Biochemist: What surface does this minibinder cover on its target, bacterial ribosomal RNA large subunit methyltransferase H?

The target sequence is: MREILLLWVGRRGEAELERVATEYRRRIERHVAVAEVRIRPEPGRAGDPVRARAQEGERMREHLRPTDLLFALDEHGTERTTLELAEVLRTQLARGRVVFLLGSDLGLDPRLVAAGESLALSRLTLSHQLARVVLLEQLYRCFDLLAGGAYHRGELPTPGYNVPRRRRR

The starting binder is: NEEEEFAIFQFQMRANRLARSIDPYKAREELKQLLEEALSQTDSERVRRIFRRLYEEALEAVEEEIEELEQ

A model of the two together, with the target as the first chain:
């Protein structure tokens, strides 16, 4: 069974971002089983961030399986193109569940980062709420690409979809 | 305890990732190093026995891949 889990630490996002995230999750669900689990940030994070991250990591671990392929989102992680990420999904979802981990502004438990692969969505710093939306949009783009769809071209519903002169620039 | 359970989980995740590696010869080397590191971090006989068991399971998968490459 093909499954994706998004496991993230944070408070619920702004209503508009939640709507966008929900829409992309729905689109992904047409292709693969998708679950999201939100872990609440530990109280007292400012005073002891190492302990807070470790406690958040323990709660994350409770949702994980030893056969999961983990991608820890980290701006210093490996950058992948949409095509590269789609290929990872295509090959790895046949072997087990793929799990994406998002930490809060204080980051992920290093033990979880070490247990998986690090993935960078961008060299730019993104807010964690926005990073979640970006990840979901990219996952949908990957599945649409694998299904032979047109979404990856990024031109629906633009007027330039027929003969975009900007291709030469 | 919880700390020990996390260490066992982390070891298993890392060992499973190595068993899925595209380079099984390097994975075999790294798996041995992973076991040595894990054993050095605990005096618990229960945890050490679990690490060795998980290592053997992952090693078996890696060696099967090597056999397929060398046939």
């Amino acid at each position: 069974m093909r499954e994706i889990l998004l496991l993230w630490v944070g408070r619920r996002g702004e209503a508009e971002l939640e709507r966008v995230a929900t829409e992309y999750r729905r689109r992904i669900e047409r292709h693969v089983a998708v679950a999201e689990v939100r872990i609440r940030p530990e109280p007292g994070r400012a005073g002891d961030p190492v302990r807070a991250r470790a406690q958040e990591g323990e709660r994350m671990r409770e949702h994980l399986r030893p056969t999961d392929l983990l991608f820890a989102l980290d701006e210093h992680g490996t950058e992948r193109t949409t095509l590269e990420l789609a290929e990872v999904l295509r090959t790895q979802l046949a072997r087990g569940r793929v799990v994406f981990l998002l930490g809060s502004d204080l980051g992920l438990d290093p033990r979880l980062v070490a247990a998986g692969e690090s993935l960078a969505l961008s060299r730019l710093t993104l807010s964690h709420q926005l990073a979640r939306v970006v990840l979901l949009e990219q996952l949908y783009r990957c599945f649409d690409l694998l299904a032979g769809g047109a979404y990856h071209r990024g031109e629906l519903p633009t007027p330039g979809y027929n003969v975009p002169r900007r291709r030469r620039r | 305890n919880e700390e020990e359970e996390f260490a066992i989980f982390q070891f298993q995740m890392r060992a499973n990732r190595l068993a899925r590696s595209i380079d099984p010869y390097k994975a075999r080397e790294e798996l041995k190093q992973l076991l040595e590191e894990a054993l050095s971090q605990t005096d618990s006989e229960r945890v050490r026995r679990i690490f060795r068991r998980l290592y053997e399971e992952a090693l078996e998968a890696v060696e099967e891949e090597i056999e397929e490459l060398e046939q």

Structural biologist: The binder's first helix lies across target helices bearing Glu58, Arg61 and Arg111 to Ala115, passes the loop around Pro66, and reaches Gln92 and Arg95. Every structure and binding outcome here is computed, with nothing measured. Each step is compared with the parent, the best design so far.

Biochemist: Does N16D make the binder hold the target better?

Structural biologist: No, predicted binding is worse, so the parent stays. Binder Asn16 hydrogen-bonds to the backbone of target Pro66, whereas the variant cannot be placed reliably. Aspartate lacks the amide's hydrogen-bond donor, which may be what this loop needs.

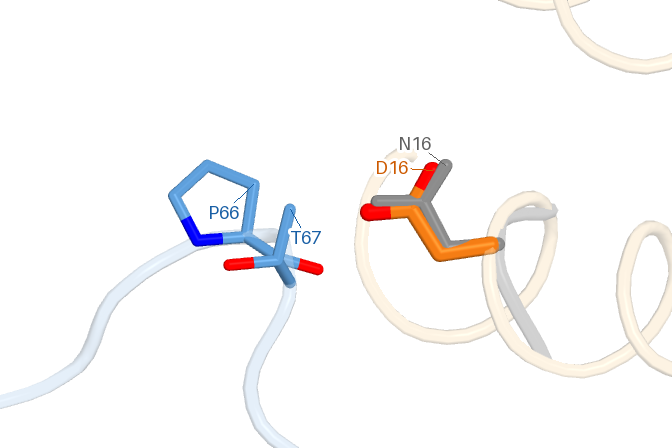
N16D overlaid on the parent's pose near target Pro66 and Thr67, with the old side chain gray, the new one orange and target residues blue. In every panel, a dashed line is a polar contact in that particular model; a bond that most other predictions lack is treated as absent in the text.

Biochemist: True or false: E5D with R17F binds less tightly than the parent.

Structural biologist: False; modelled binding is roughly equal, and neither edit is kept. Binder position 5 makes no lasting contact either way. Phe17 lies against target Glu117, as the arginine does, and adds Leu69, while binder Arg14 loses target Ala114.

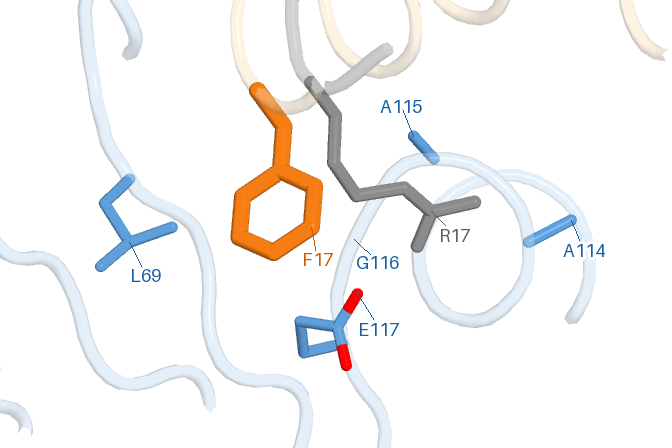
R17F beside target Leu69, Ala114, Ala115, Gly116 and Glu117.

Biochemist: Suppose I22L and E60A go in. What happens to binding?

Structural biologist: It is predicted to increase, and both edits carry forward. In the binder's loop, Ile22 has no stable contact, while Leu22 grazes target Thr91 and Arg95. Position 60, on the binder's third helix, stays off the target. Such light contact hardly explains the gain, and neither edit can be credited alone.

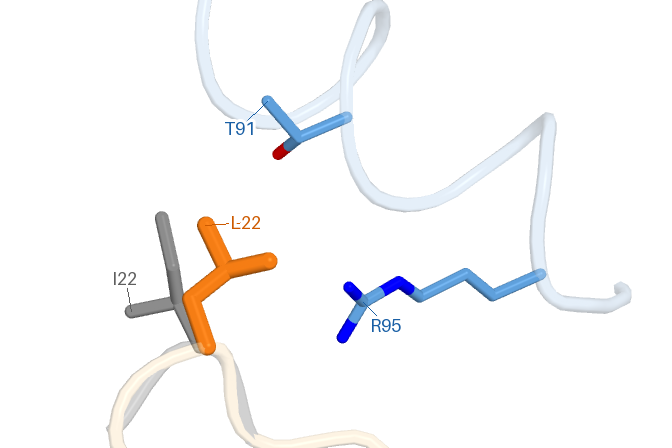
I22L near target Thr91 and Arg95, with the old binder overlaid on the new pose.

Biochemist: Does F6W improve binding?

Structural biologist: Yes, predicted binding rises greatly, making this the parent. Binder Trp6 keeps phenylalanine's contacts with target Glu58, Arg61, Arg111 and Leu112, reaches Gly57, and hydrogen-bonds to Glu58. The larger indole probably fills the site better while offering an NH donor. Elsewhere, binder Glu2 gains a salt bridge to target Arg111 and binder Phe9 gains target Leu112 and Ala115, although binder Asn16 loses its bond to Pro66.

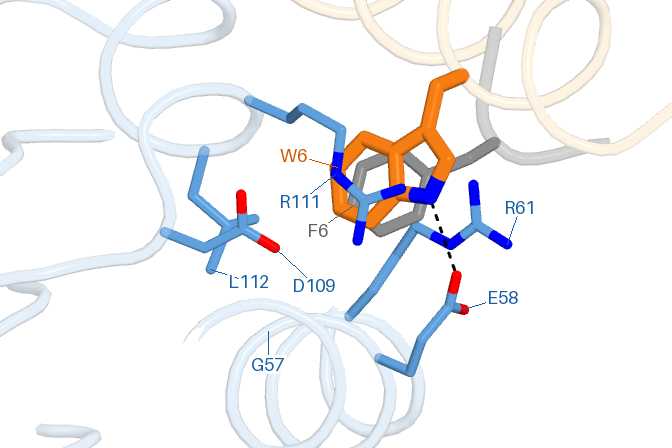
F6W among target Gly57, Glu58, Arg61, Asp109, Arg111 and Leu112.

Biochemist: True or false: E5D with F9A weakens binding.

Structural biologist: True, by a wide margin in the prediction, so both are dropped. Binder Glu5 only brushes target Arg61, but Phe9 nestles against target Arg61, Leu64, Leu112 and Ala115. The variant has no dependable bound arrangement. Removing the ring from that largely hydrophobic patch is the likelier cause, though the edits aren't separated.

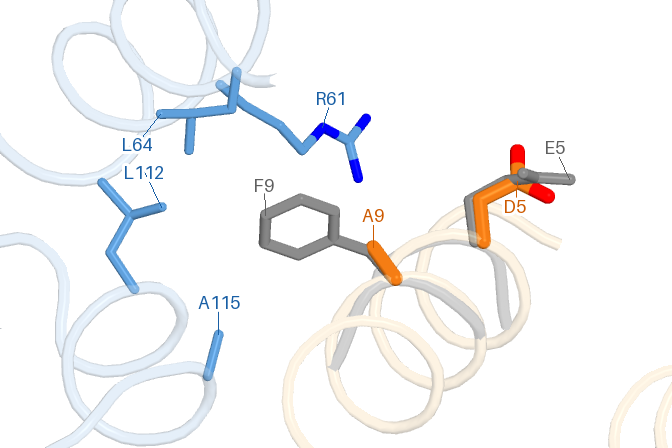
F9A and E5D overlaid on the parent's pose, with target Arg61, Leu64, Leu112 and Ala115.

Biochemist: What happens with Q10E and A58K?

Structural biologist: Computed binding increases, and both join the parent. Binder Gln10 hydrogen-bonds to target Arg111's backbone and touches Ala115; Glu10 rests against Ala114 instead. Binder Lys58 skims target Thr67, where alanine has no contact. Binder Glu5 gains a backbone hydrogen bond with target Arg61, while binder Met13 loses target Asp68 and binder Arg17 loses a salt bridge to Glu117. Either edit could be responsible.

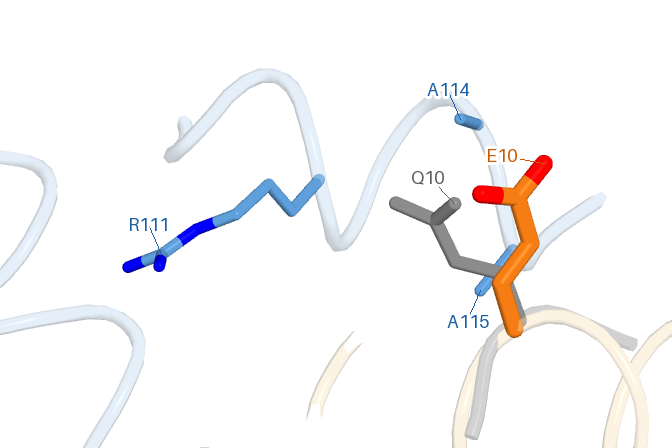
Q10E beside target Arg111, Ala114 and Ala115.

Biochemist: Do R53K and E67A make it bind better?

Structural biologist: No, expected binding stays about the same, and the parent stands. Both positions sit on the binder's third helix, without a persistent target contact before or after.

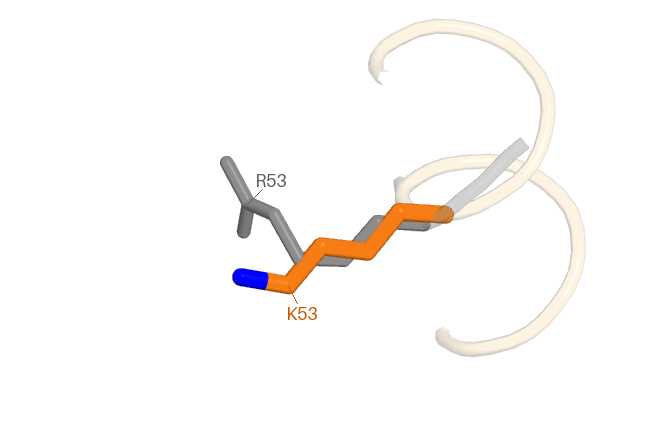
R53K, with no target residue near enough to draw.

Biochemist: True or false: R17V binds less tightly than the parent.

Structural biologist: True, far less tightly in the model, so Arg17 stays. It lies against target Leu69 and hydrogen-bonds to Ala115's backbone; valine touches Gly116 and Glu117 instead. Binder Glu2 also loses its salt bridge, and binder Leu22 loses target Thr91. Phenylalanine reaches Leu69 and is tolerated in an earlier parent, so reach may matter more than charge.

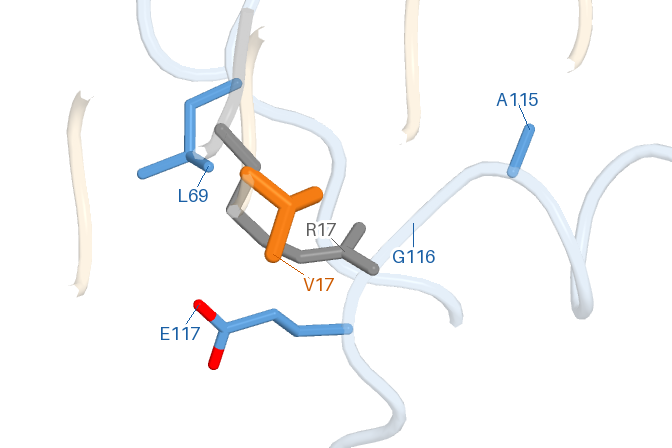
R17V beside target Leu69, Ala115, Gly116 and Glu117.

Biochemist: If Q12F and N16T go in together, what happens?

Structural biologist: Predicted binding falls sharply, and neither is kept. Binder position 12 leans on target Pro66 either way. In this parent, Asn16 hydrogen-bonds to the backbones of target Thr67 and Asp68; Thr16 still touches Thr67 but bonds to Pro66's backbone instead. Shorter, branched threonine may fit that loop poorly, though Phe12 could share the blame.

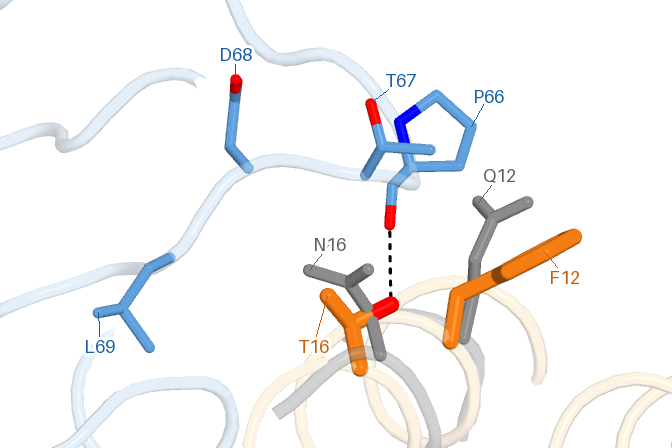
N16T and Q12F with target Pro66, Thr67, Asp68 and Leu69.

Biochemist: Does E2V strengthen binding?

Structural biologist: No, modelled binding is about the same, and Glu2 remains. That binder glutamate forms a salt bridge with target Arg111 but sits near the like-charged Glu58. Valine only grazes both, so losing an attraction and a repulsion together may cancel out.

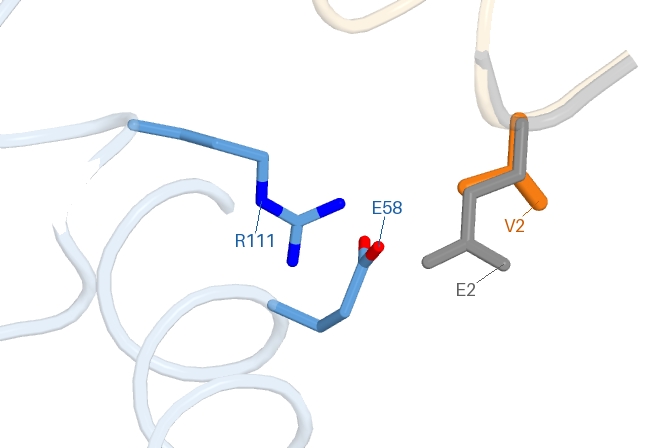
E2V near target Glu58 and Arg111.

Biochemist: True or false: E10L loosens the binder's hold.

Structural biologist: True, the predicted loss is large, and the edit is discarded. Leucine touches target Ala115 in place of Ala114. Binder Phe9 loses Ala115, Glu5 loses its bond to target Arg61, and Glu2 its salt bridge, although binder Met13 and Arg17 regain target Asp68 and Glu117. Leucine may shift the helix, while glutamate may better suit the positive charge of target Arg111 nearby.

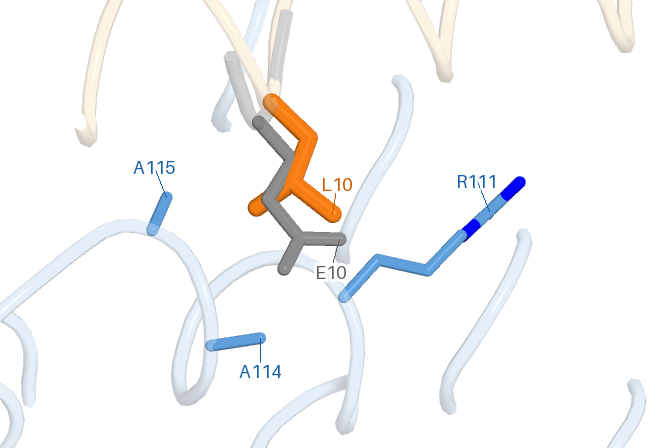
E10L beside target Arg111, Ala114 and Ala115.

Biochemist: What does introducing E2D with E10S do?

Structural biologist: Computed binding decreases, so the parent stays. Binder Asp2 loses the salt bridge to target Arg111 yet remains near Glu58, plausibly leaving repulsion without compensation. Binder Ser10 gives up target Ala114 and only brushes Ala115. Either change could account for the drop.

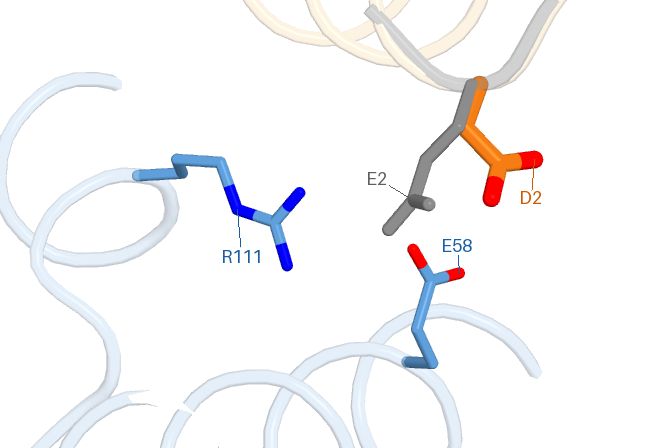
E2D near target Glu58 and Arg111.

Biochemist: Is binding better with L54I and E57K?

Structural biologist: No, it is predicted to be much the same, and neither carries forward. These positions on the binder's third helix engage the target in neither version. Binder Gln12 gains a hydrogen bond to target Pro66's backbone, without evident benefit.

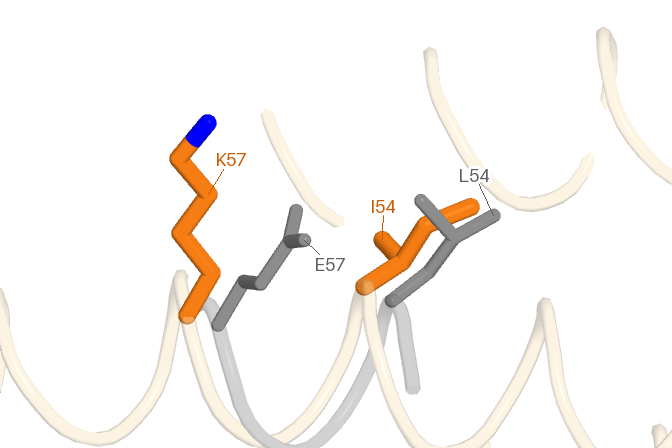
L54I and E57K, with no target residue near enough to draw.

Biochemist: True or false: R14F binds less tightly than the parent.

Structural biologist: True, modelled binding is much weaker, so Arg14 stays. It lightly touches target Ala114 and Ala115, whereas phenylalanine finds no stable contact. Binder Glu5 and Arg17 also lose their hydrogen bonds to target Arg61 and Ala115. Arg14's own contacts don't explain so large a loss; the helix may be seated differently.

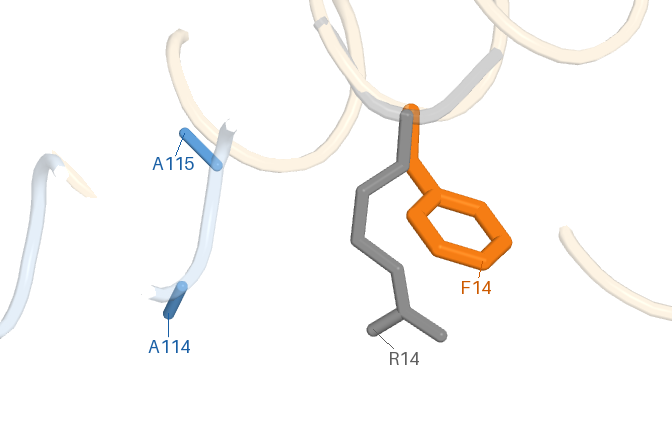
R14F beside target Ala114 and Ala115.

Biochemist: Suppose E65A goes in. What happens?

Structural biologist: Expected binding stays put, and so does the parent. Binder Glu65, on the third helix, forms a salt bridge with target Arg95 that alanine cannot make. The pair apparently adds little, as is common when water competes for the charges.

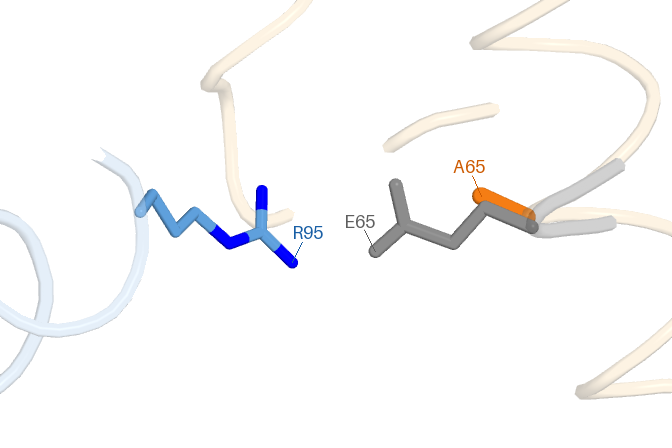
E65A near target Arg95.

Biochemist: Does E36R help binding?

Structural biologist: No, predicted binding is roughly unchanged, and the edit isn't kept. This position on the binder's second helix makes no sustained target contact with either charge.

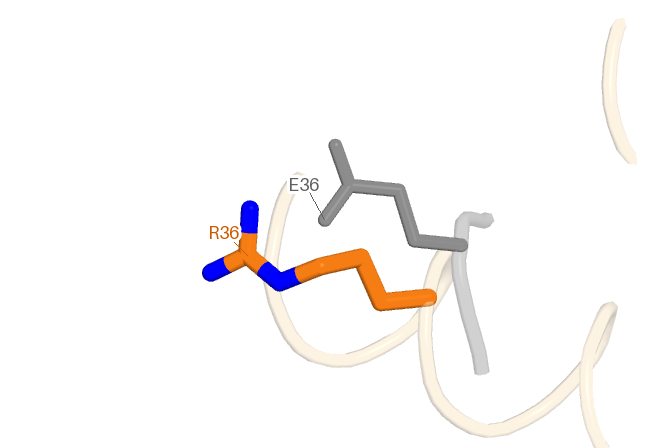
E36R, with no target residue near enough to draw.

Biochemist: Which design is best overall?

Structural biologist: The one carrying F6W, Q10E, I22L, A58K and E60A, which is predicted to bind far better than the start, with a confidently modelled interface.

Its sequence is: NEEEEWAIFEFQMRANRLARSLDPYKAREELKQLLEEALSQTDSERVRRIFRRLYEEKLAAVEEEIEELEQ

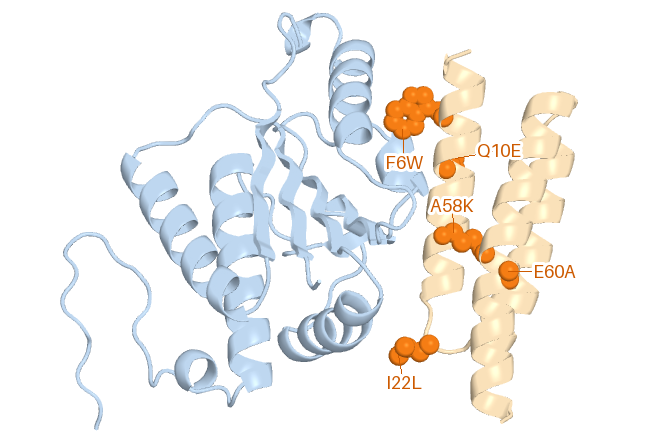
The whole final complex, with the target pale blue, the binder pale orange and side chains that differ from the start as orange spheres.

Biochemist: So what does this target want from a binder?

Structural biologist: The predictions favor an interface carried by the binder's first helix. Tryptophan at 6 is the clearest gain, combining broad packing with a hydrogen bond to target Glu58. Binder Phe9 and Met13 supply hydrophobic bulk around target Leu64, Leu70, Leu112 and Ala115. Binder Asn16 offers an amide to the target's loop backbone, and Arg20 bonds to the backbone at target Thr67, Gln92, Gly96 and Arg97, though no step tests Met13 or Arg20. The models also favor glutamate at binder position 10, arginine at 14, and a side chain at 17 long enough to reach target Leu69.

On the same predictions, avoid leucine at 10, phenylalanine at 14, aspartate at 16 and valine at 17, along with the pairs E5D with F9A, Q12F with N16T, and E2D with E10S. The positions tried on the binder's second and third helices appear much more forgiving.